# Mutations in a nanobody directed at a semialdehyde dehydrogenase domain

The target is a semialdehyde dehydrogenase NAD-binding domain-containing protein from Pseudomonadota, possibly a single domain of it. Its site combines helix, strand and loop residues, many of them hydrophobic.

Target sequence: MKTVLILGATGQVGQALLQLALQHPEISRVVAPTRRPLPPHANLDNPLVAYEALPEDATWWKADLALCGLGTTLRQAKSQAGFFRVDHDYVLAAAGLAQRAGTPAFDLVSSLGADASSRLFYLRTKGETEQALTTLGFA

Starting binder, a 116-residue nanobody: QLQLVESGGGLVQAGGSMRLSCAASGSLPISLSGWHRQAPGKQRELVAAILATVTGYDDSVKGRFTISRDNTKNTVYLQMNSLKVEDTAVYYCARRDILRGGYTYWGQGTQVTVSS

Backbone model:
């Protein structure tokens, strides 16, 4: 019986991950933090969050696995002048909070196109997770 | 252990069509499935991918190739239309188990040869 944390659940990839996780017999709880409510489901915990002010003390950061469907936005232009890389910052902040809470793994399901990949980041017990994610750059 | 078996490859004339199949010996309910290809002297490249109903394609095949899935047969397909000589490659299916640590299973590959 597993708890899965899903980030970016309102995007195309994130909605696919959510749908698959909610149907999985080994997954008893899905936590999907979003800005706007998702359709309710018996196994879904949908805390409403502002990604600018993530709740650092929430107990639901601890899961058996974190999945992230925000990978396509991480590959956009890196211009700070054009605007924030808001999804990139949210992914790093969320991965750090999940690691701090004891979530052992974070799978970034990036693009399903030409460079599509799923990149698994094993979250370790000390701050290597933040450094590993930063070093890889979320290309 | 999951095994993937590709079928459907062979020789086809340019402009023709071909359908590849990838049958799996076991179930991965949450998996990113895809087709990759490797032409002679080139690196293996992702051609198409599917997760549930979400699909993605390399720009070189958009509009010509379609990935699909039949869950009752545990099979992923690649329909290839309007084939070009540059589509000649060994095609590999892959399935990545997202829930269980991201291990990727690969098929043995099937040759597709497009003649002019």
């Amino acid at each position: 019986m597993k708890t899965v944390l899903i980030l970016g659940a309102t995007g195309q990839v994130g909605q696919a991950l959510l749908q698959l996780a909610l149907q999985h017999p080994e997954i008893s709880r899905v936590v999907a933090p979003t800005r706007r409510p998702l359709p309710p489901h018996a196994n879904l915990d949908n805390p409403l969050v502002a990604y600018e002010a993530l709740p650092e003390d929430a107990t639901w950061w601890k899961a058996d696995l974190a999945l992230c469907g925000l990978g396509t936005t991480l590959r956009q232009a890196k211009s700070q002048a054009g605007f924030f890389r808001v999804d990139h910052d949210y992914v790093l902040a969320a991965a750090g909070l999940a690691q701090r809470a004891g979530t052992p793994a974070f799978d970034l399901v990036s693009s399903l196109g030409a460079d599509a990949s799923s990149r698994l980041f094993y979250l370790r017990t000390k701050g290597e997770t933040e450094q590993a994610l930063t070093t890889l750059g979320f290309a | 252990q999951l095994q993937l078996v590709e079928s459907g490859g062979g020789l086809v004339q340019a402009g023709g069509s071909m359908r590849l199949s990838c049958a799996a010996s076991g179930s991965l309910p949450i998996s990113l499935s895809g087709w990759h290809r490797q032409a002679p002297g080139k690196q293996r490249e992702l051609v198409a991918a599917i997760l549930a109903t979400v699909t993605g394609y390399d720009d070189s095949v958009k509009g010509r190739f379609t990935i699909s899935r039949d869950n009752t047969k545990n099979t992923v397909y690649l329909q290839m239309n309007s084939l070009k000589v540059e589509d000649t490659a060994v095609y590999y299916c892959a399935r990545r188990d997202i829930l269980r640590g991201g291990y990727t299973y690969w098929g043995q590959g099937t040759q597709v040869t497009v003649s002019s």

Numbering is sequential along each chain and follows no antibody scheme. The target site includes helical Gln12, Ala16, Leu17 and Leu20, strand residues Lys2, Leu65, Leu67 and Asp107, and loops bearing His24, Ile27, Val109 and Leu112. Nothing here is measured: structures and binding effects alike are predictions. Each variant is compared with the parent sequence, the best design so far, and its mutations are kept only if it ranks higher.

1. Modeling threonine 104 to valine suggests essentially unchanged binding to the target. Neither side chain makes a steady contact from this CDR3 position, so the hydroxyl seems dispensable.

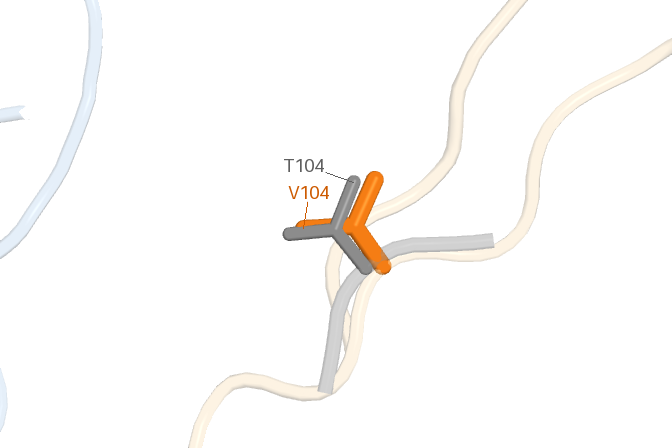
Threonine 104 to valine, with the old side chain gray and the new orange; target residues, blue in close-ups, are too distant to appear. Here and below, any dashes link polar atoms that lie close in one sampled model; the description keeps to bonds found in a majority of the models.

2. For the alanine 52 to phenylalanine variant, predicted binding deteriorates. Ala52 in CDR2 rests against target Leu20, whereas the variant cannot be placed reliably. There is probably too little room beside the helix for a ring.

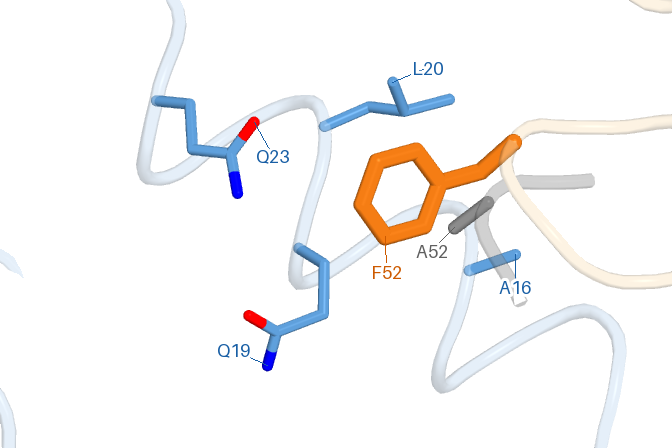
Alanine 52 to phenylalanine, with target Ala16, Gln19, Leu20 and Gln23.

3. The mutation modeled here is arginine 96 to glutamine, and it appears to leave binding unaffected. Arg96 in CDR3 forms a salt bridge with target Asp107 and hydrogen bonds with target Ser118; glutamine instead meets target Tyr122. The binder shifts, and its Leu32 and Ala49 exchange target Leu112 for Leu120, with Leu32 also reaching target Phe121. This new packing may offset the lost polar bonds.

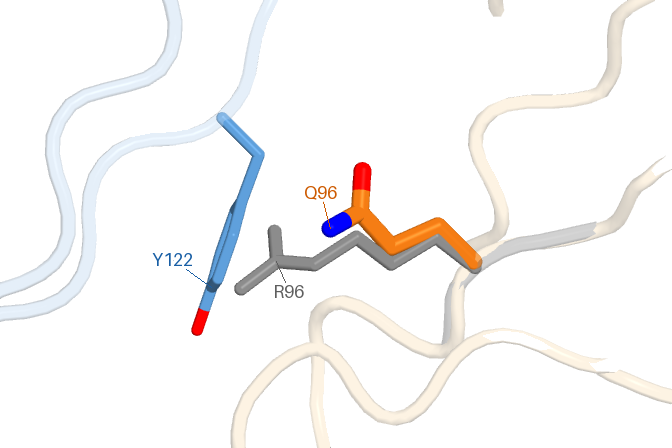
Arginine 96 to glutamine, with target Tyr122 and the old binder laid onto the new pose.

4. The binder is changed by proline 29 to phenylalanine and leucine 32 to tryptophan. The predicted result is impaired binding. In the parent sequence these CDR1 residues touch target His24 and Leu112, respectively; the variant has no dependable pose. Added bulk is a plausible cause, but neither mutation is isolated.

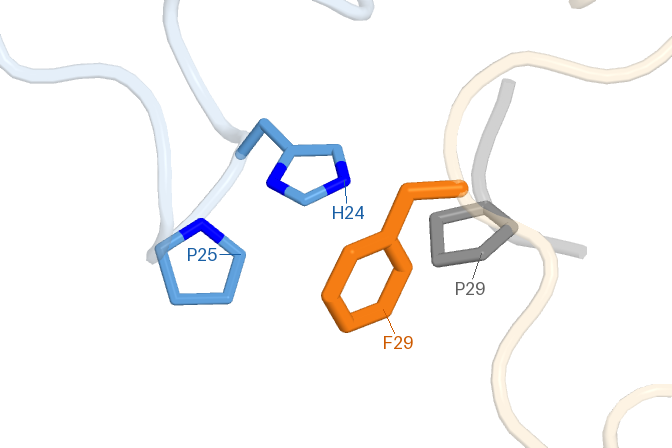
Proline 29 to phenylalanine, with target His24 and Pro25.

5. With leucine 32 to methionine, the binder's modeled hold is about the same. The flexible, nonpolar methionine keeps the contact with target Leu112, although the pose moves and binder Leu99 leaves target Ile27.

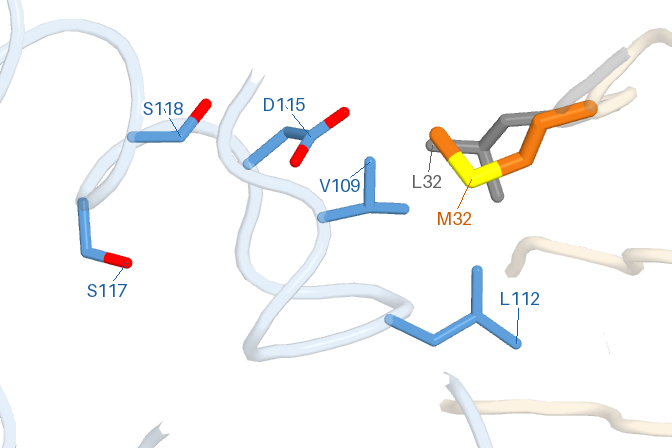
Leucine 32 to methionine, with target Val109, Leu112 and Ser118.

6. In the leucine 99 to methionine variant, the computed hold is essentially unchanged. This CDR3 residue retains target His24 and Ile27 and adds Lys2, while binder Leu32 and Ala49 lose target Leu112. Gains and losses may balance.

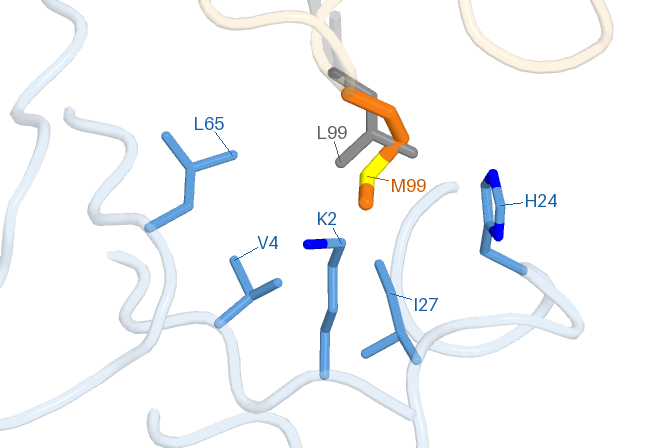
Leucine 99 to methionine, with target Lys2, His24 and Ile27.

7. Modeling tyrosine 57 to leucine suggests similar binding. The CDR2 tyrosine only grazes target Leu112 and Gly113, so little seems lost when leucine makes no lasting contact.

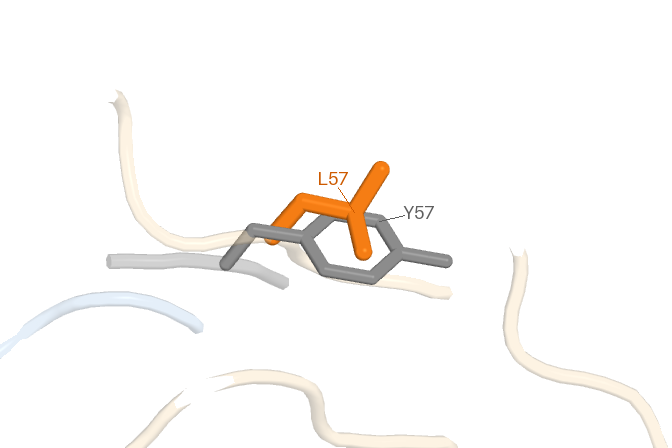
Tyrosine 57 to leucine, with no target residue near enough to draw.

8. For the arginine 100 to lysine variant, binding is expected to persist unchanged. Arg100 in CDR3 pairs with target Glu26 but also approaches the positive target Lys2. Lysine maintains neither interaction, and binder Ala49 loses target Leu112. Removing an attraction and a repulsion together may have little net effect.

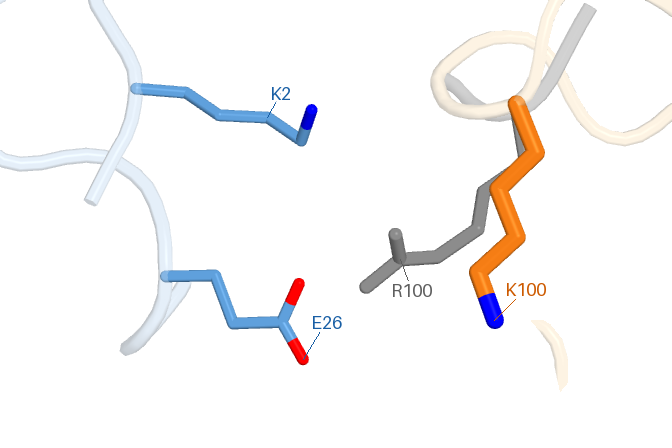
Arginine 100 to lysine, with target Lys2 and Glu26.

9. Modeled in this case is alanine 52 to methionine, which appears to impair binding. Alanine's contact with target Leu20 gives way to an uncertain placement of the binder. Since a flexible chain fares poorly, as the ring does, size is the likely problem.

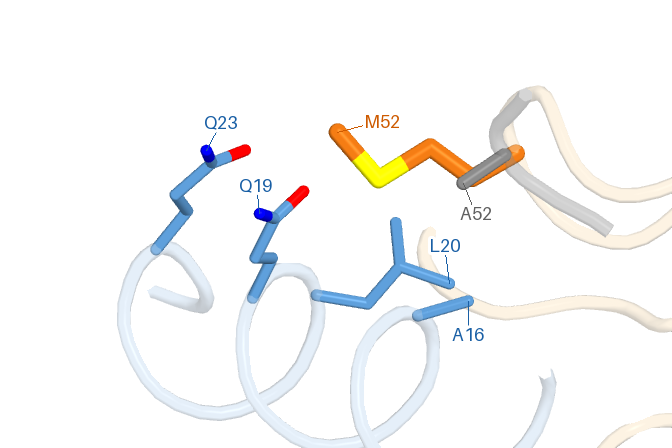
Alanine 52 to methionine, with target Ala16, Gln19, Leu20 and Gln23.

10. The binder is changed by leucine 32 to isoleucine. Predicted binding is enhanced, and this variant becomes the parent sequence. Both isomers lie against target Leu112, so that contact does not explain the gain; branching nearer the backbone may improve the fit.

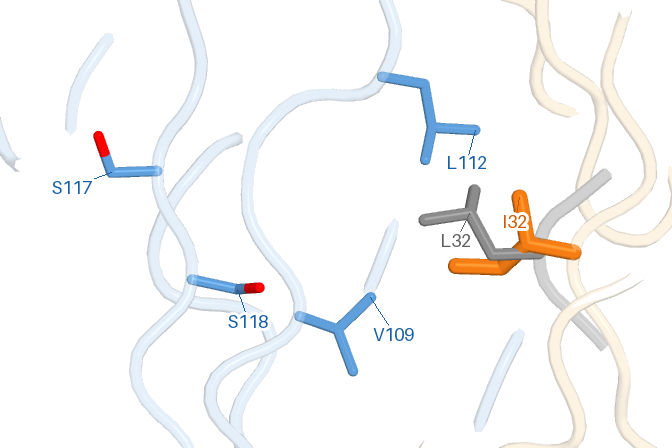
Leucine 32 to isoleucine, with target Val109, Leu112, Ser117 and Ser118.

11. With leucine 99 to asparagine, the predicted hold loosens greatly. Leu99 touches target His24 in the parent sequence, while the variant yields no trustworthy arrangement. A short, polar amide probably suits this partly hydrophobic patch much less than leucine or methionine does.

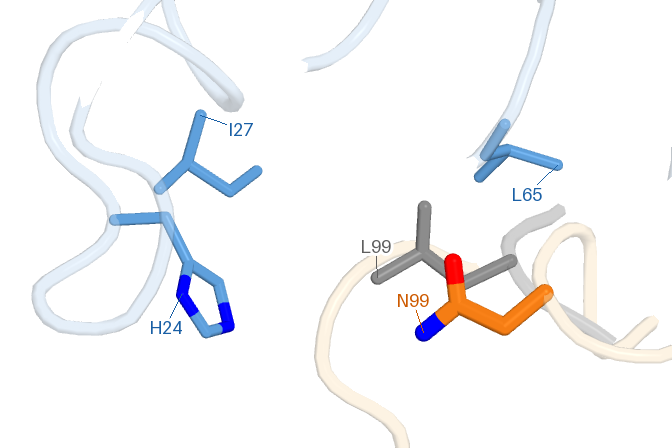
Leucine 99 to asparagine, with target His24, Ile27 and Leu65.

12. In the variant combining tyrosine 57 to phenylalanine and leucine 99 to threonine, the modeled hold is weaker. Position 57 now brushes only target Gly113, and position 99 trades target His24 for Leu65. Binder Ile30 and Ala52 gain target Leu67 and Ala16, respectively. A penalty for shortness and polarity at 99 would agree with variant 11, but the two effects cannot be separated.

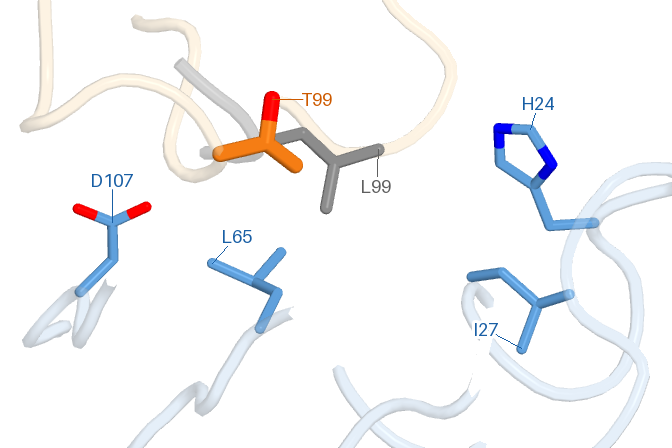
Leucine 99 to threonine, with target His24, Ile27, Leu65 and Asp107.

13. Modeling valine 54 to isoleucine suggests poorer binding. Val54 in CDR2 sits against target Gln12 and Leu112, and with isoleucine the complex becomes poorly defined. Even one extra carbon may crowd this spot.

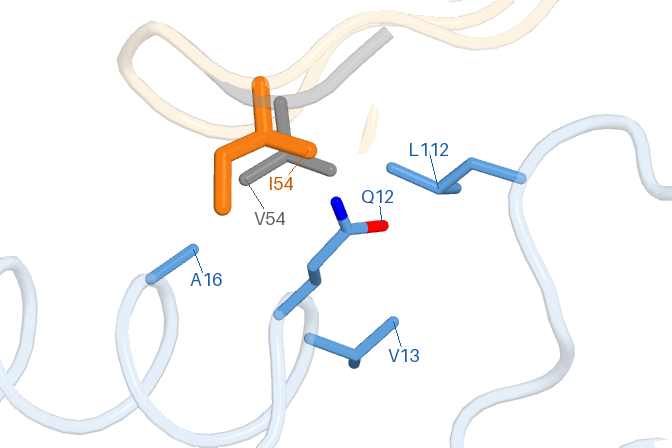
Valine 54 to isoleucine, with target Gln12, Val13, Ala16 and Leu112.

14. For the isoleucine 30 to leucine variant, predicted binding improves greatly, and the mutation joins the parent sequence. Ile30 in CDR1 touches target Leu20, Ala21 and His24. Leucine keeps only Leu20, while binder Leu99 gains target Lys2. These contacts hardly account for so large a gain; leucine's shape may let the loops settle more comfortably.

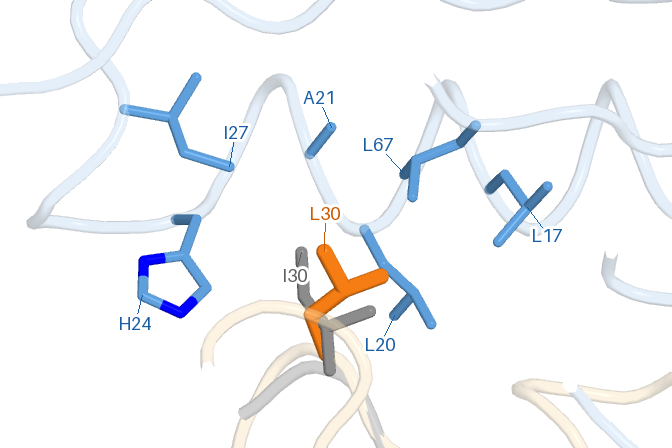
Isoleucine 30 to leucine, with target Leu17, Leu20, Ala21 and His24.

15. Modeled together are glycine 56 to aspartate and isoleucine 98 to leucine, and they appear to enhance binding. Both are carried forward. In CDR2, Asp56 presses against target Leu112, which glycine only skims. In CDR3, Leu98 keeps target Leu67 and adds Val109, while binder framework residue Leu46 reaches target Gly113. Fuller packing probably helps, though neither mutation can be credited alone.

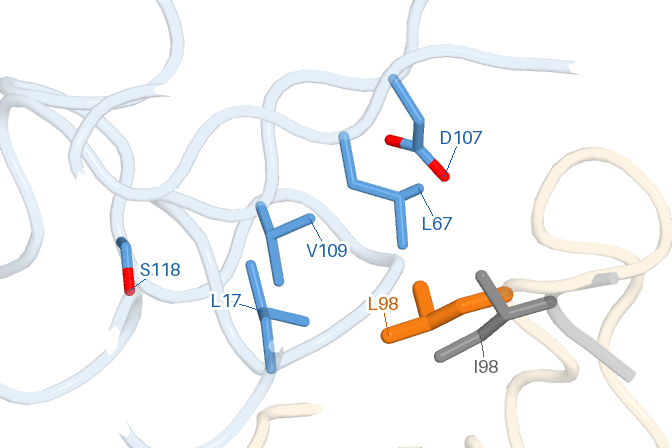
Isoleucine 98 to leucine, with target Leu17, Leu67 and Val109.

16. The binder is changed by arginine 96 to lysine. No net effect on binding is predicted. Lysine finds no steady partner in place of the salt bridge to target Asp107, and binder Leu98 loses target Val109. As in variant 3, the bridge seems dispensable, perhaps because stripping water from its charges offsets their attraction.

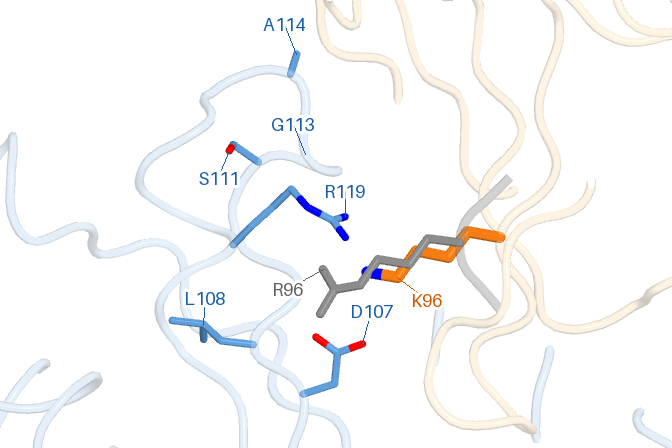
Arginine 96 to lysine, with target Asp107, Leu108, Ser111 and Arg119.

17. With alanine 52 to glycine, the computed hold stays about the same. Alanine contacts target Ala16 and Leu20, whereas glycine scarcely reaches Leu20. Smallness apparently matters more here than the methyl group's packing.

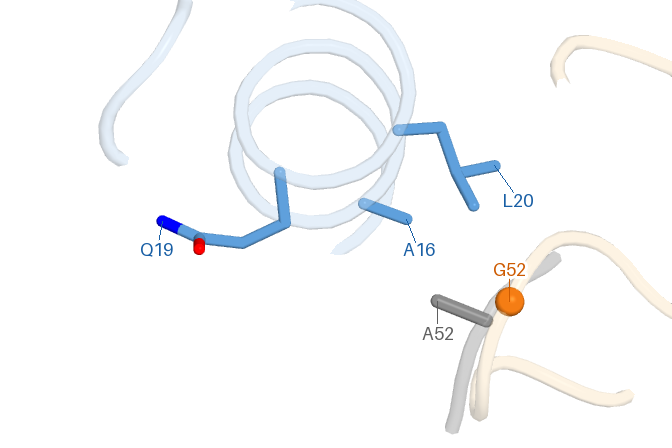
Alanine 52 to glycine, with target Ala16, Gln19 and Leu20.

18. In the variant combining valine 54 to isoleucine and leucine 98 to isoleucine, the predicted hold is weaker. Position 54 still meets target Gln12, while position 98 keeps target Leu67 but loses Val109. Because Ile54 alone is unfavorable in variant 13, the reversal at 98 need not be responsible.

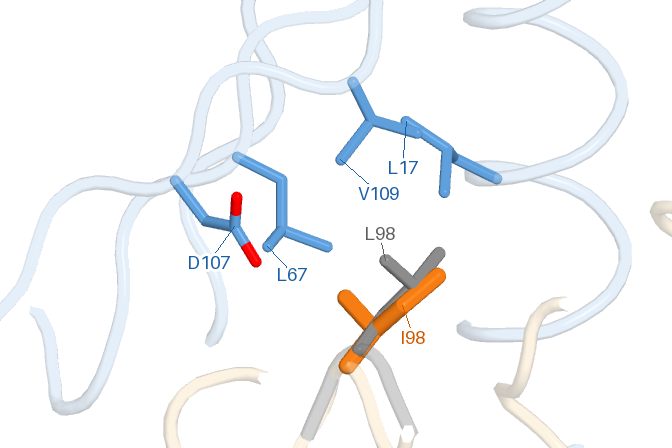
Leucine 98 to isoleucine, with target Leu17, Leu67, Asp107 and Val109.

The best design is variant 15, carrying isoleucine 30 to leucine, leucine 32 to isoleucine, glycine 56 to aspartate and isoleucine 98 to leucine. Its interface is modeled with confidence, and its predicted binding is far better than that of the starting binder.

Final sequence: QLQLVESGGGLVQAGGSMRLSCAASGSLPLSISGWHRQAPGKQRELVAAILATVTDYDDSVKGRFTISRDNTKNTVYLQMNSLKVEDTAVYYCARRDLLRGGYTYWGQGTQVTVSS

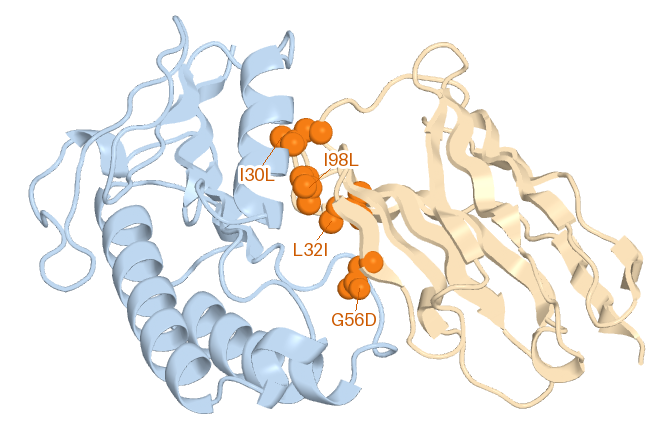
The final complex, with the target pale blue, the binder pale orange and side chains that differ from the start as orange spheres.

For this target, the predictions favor a closely fitted, mostly aliphatic surface. Binder Leu30, Leu51, Ala52 and Val54 cover the target helix from Gln12 to Leu20. Binder Ile32, Ala49, Leu51 and Asp56 surround target Leu112, binder Leu98 spans target Leu67 and Val109, and binder Leu99 lies among target Lys2, His24, Glu26, Ile27 and Leu65.

The favored side chains are leucine at 30, isoleucine at 32, alanine or glycine at 52, valine at 54 and a long nonpolar residue at 99, with Asp56 and Leu98 supported as a pair. Positions 57 and 104 seem tolerant, and the salt bridges from 96 and 100 appear optional. The predictions argue against bulk at 52 or 54, paired aromatics at 29 and 32, and especially a short polar residue at 99.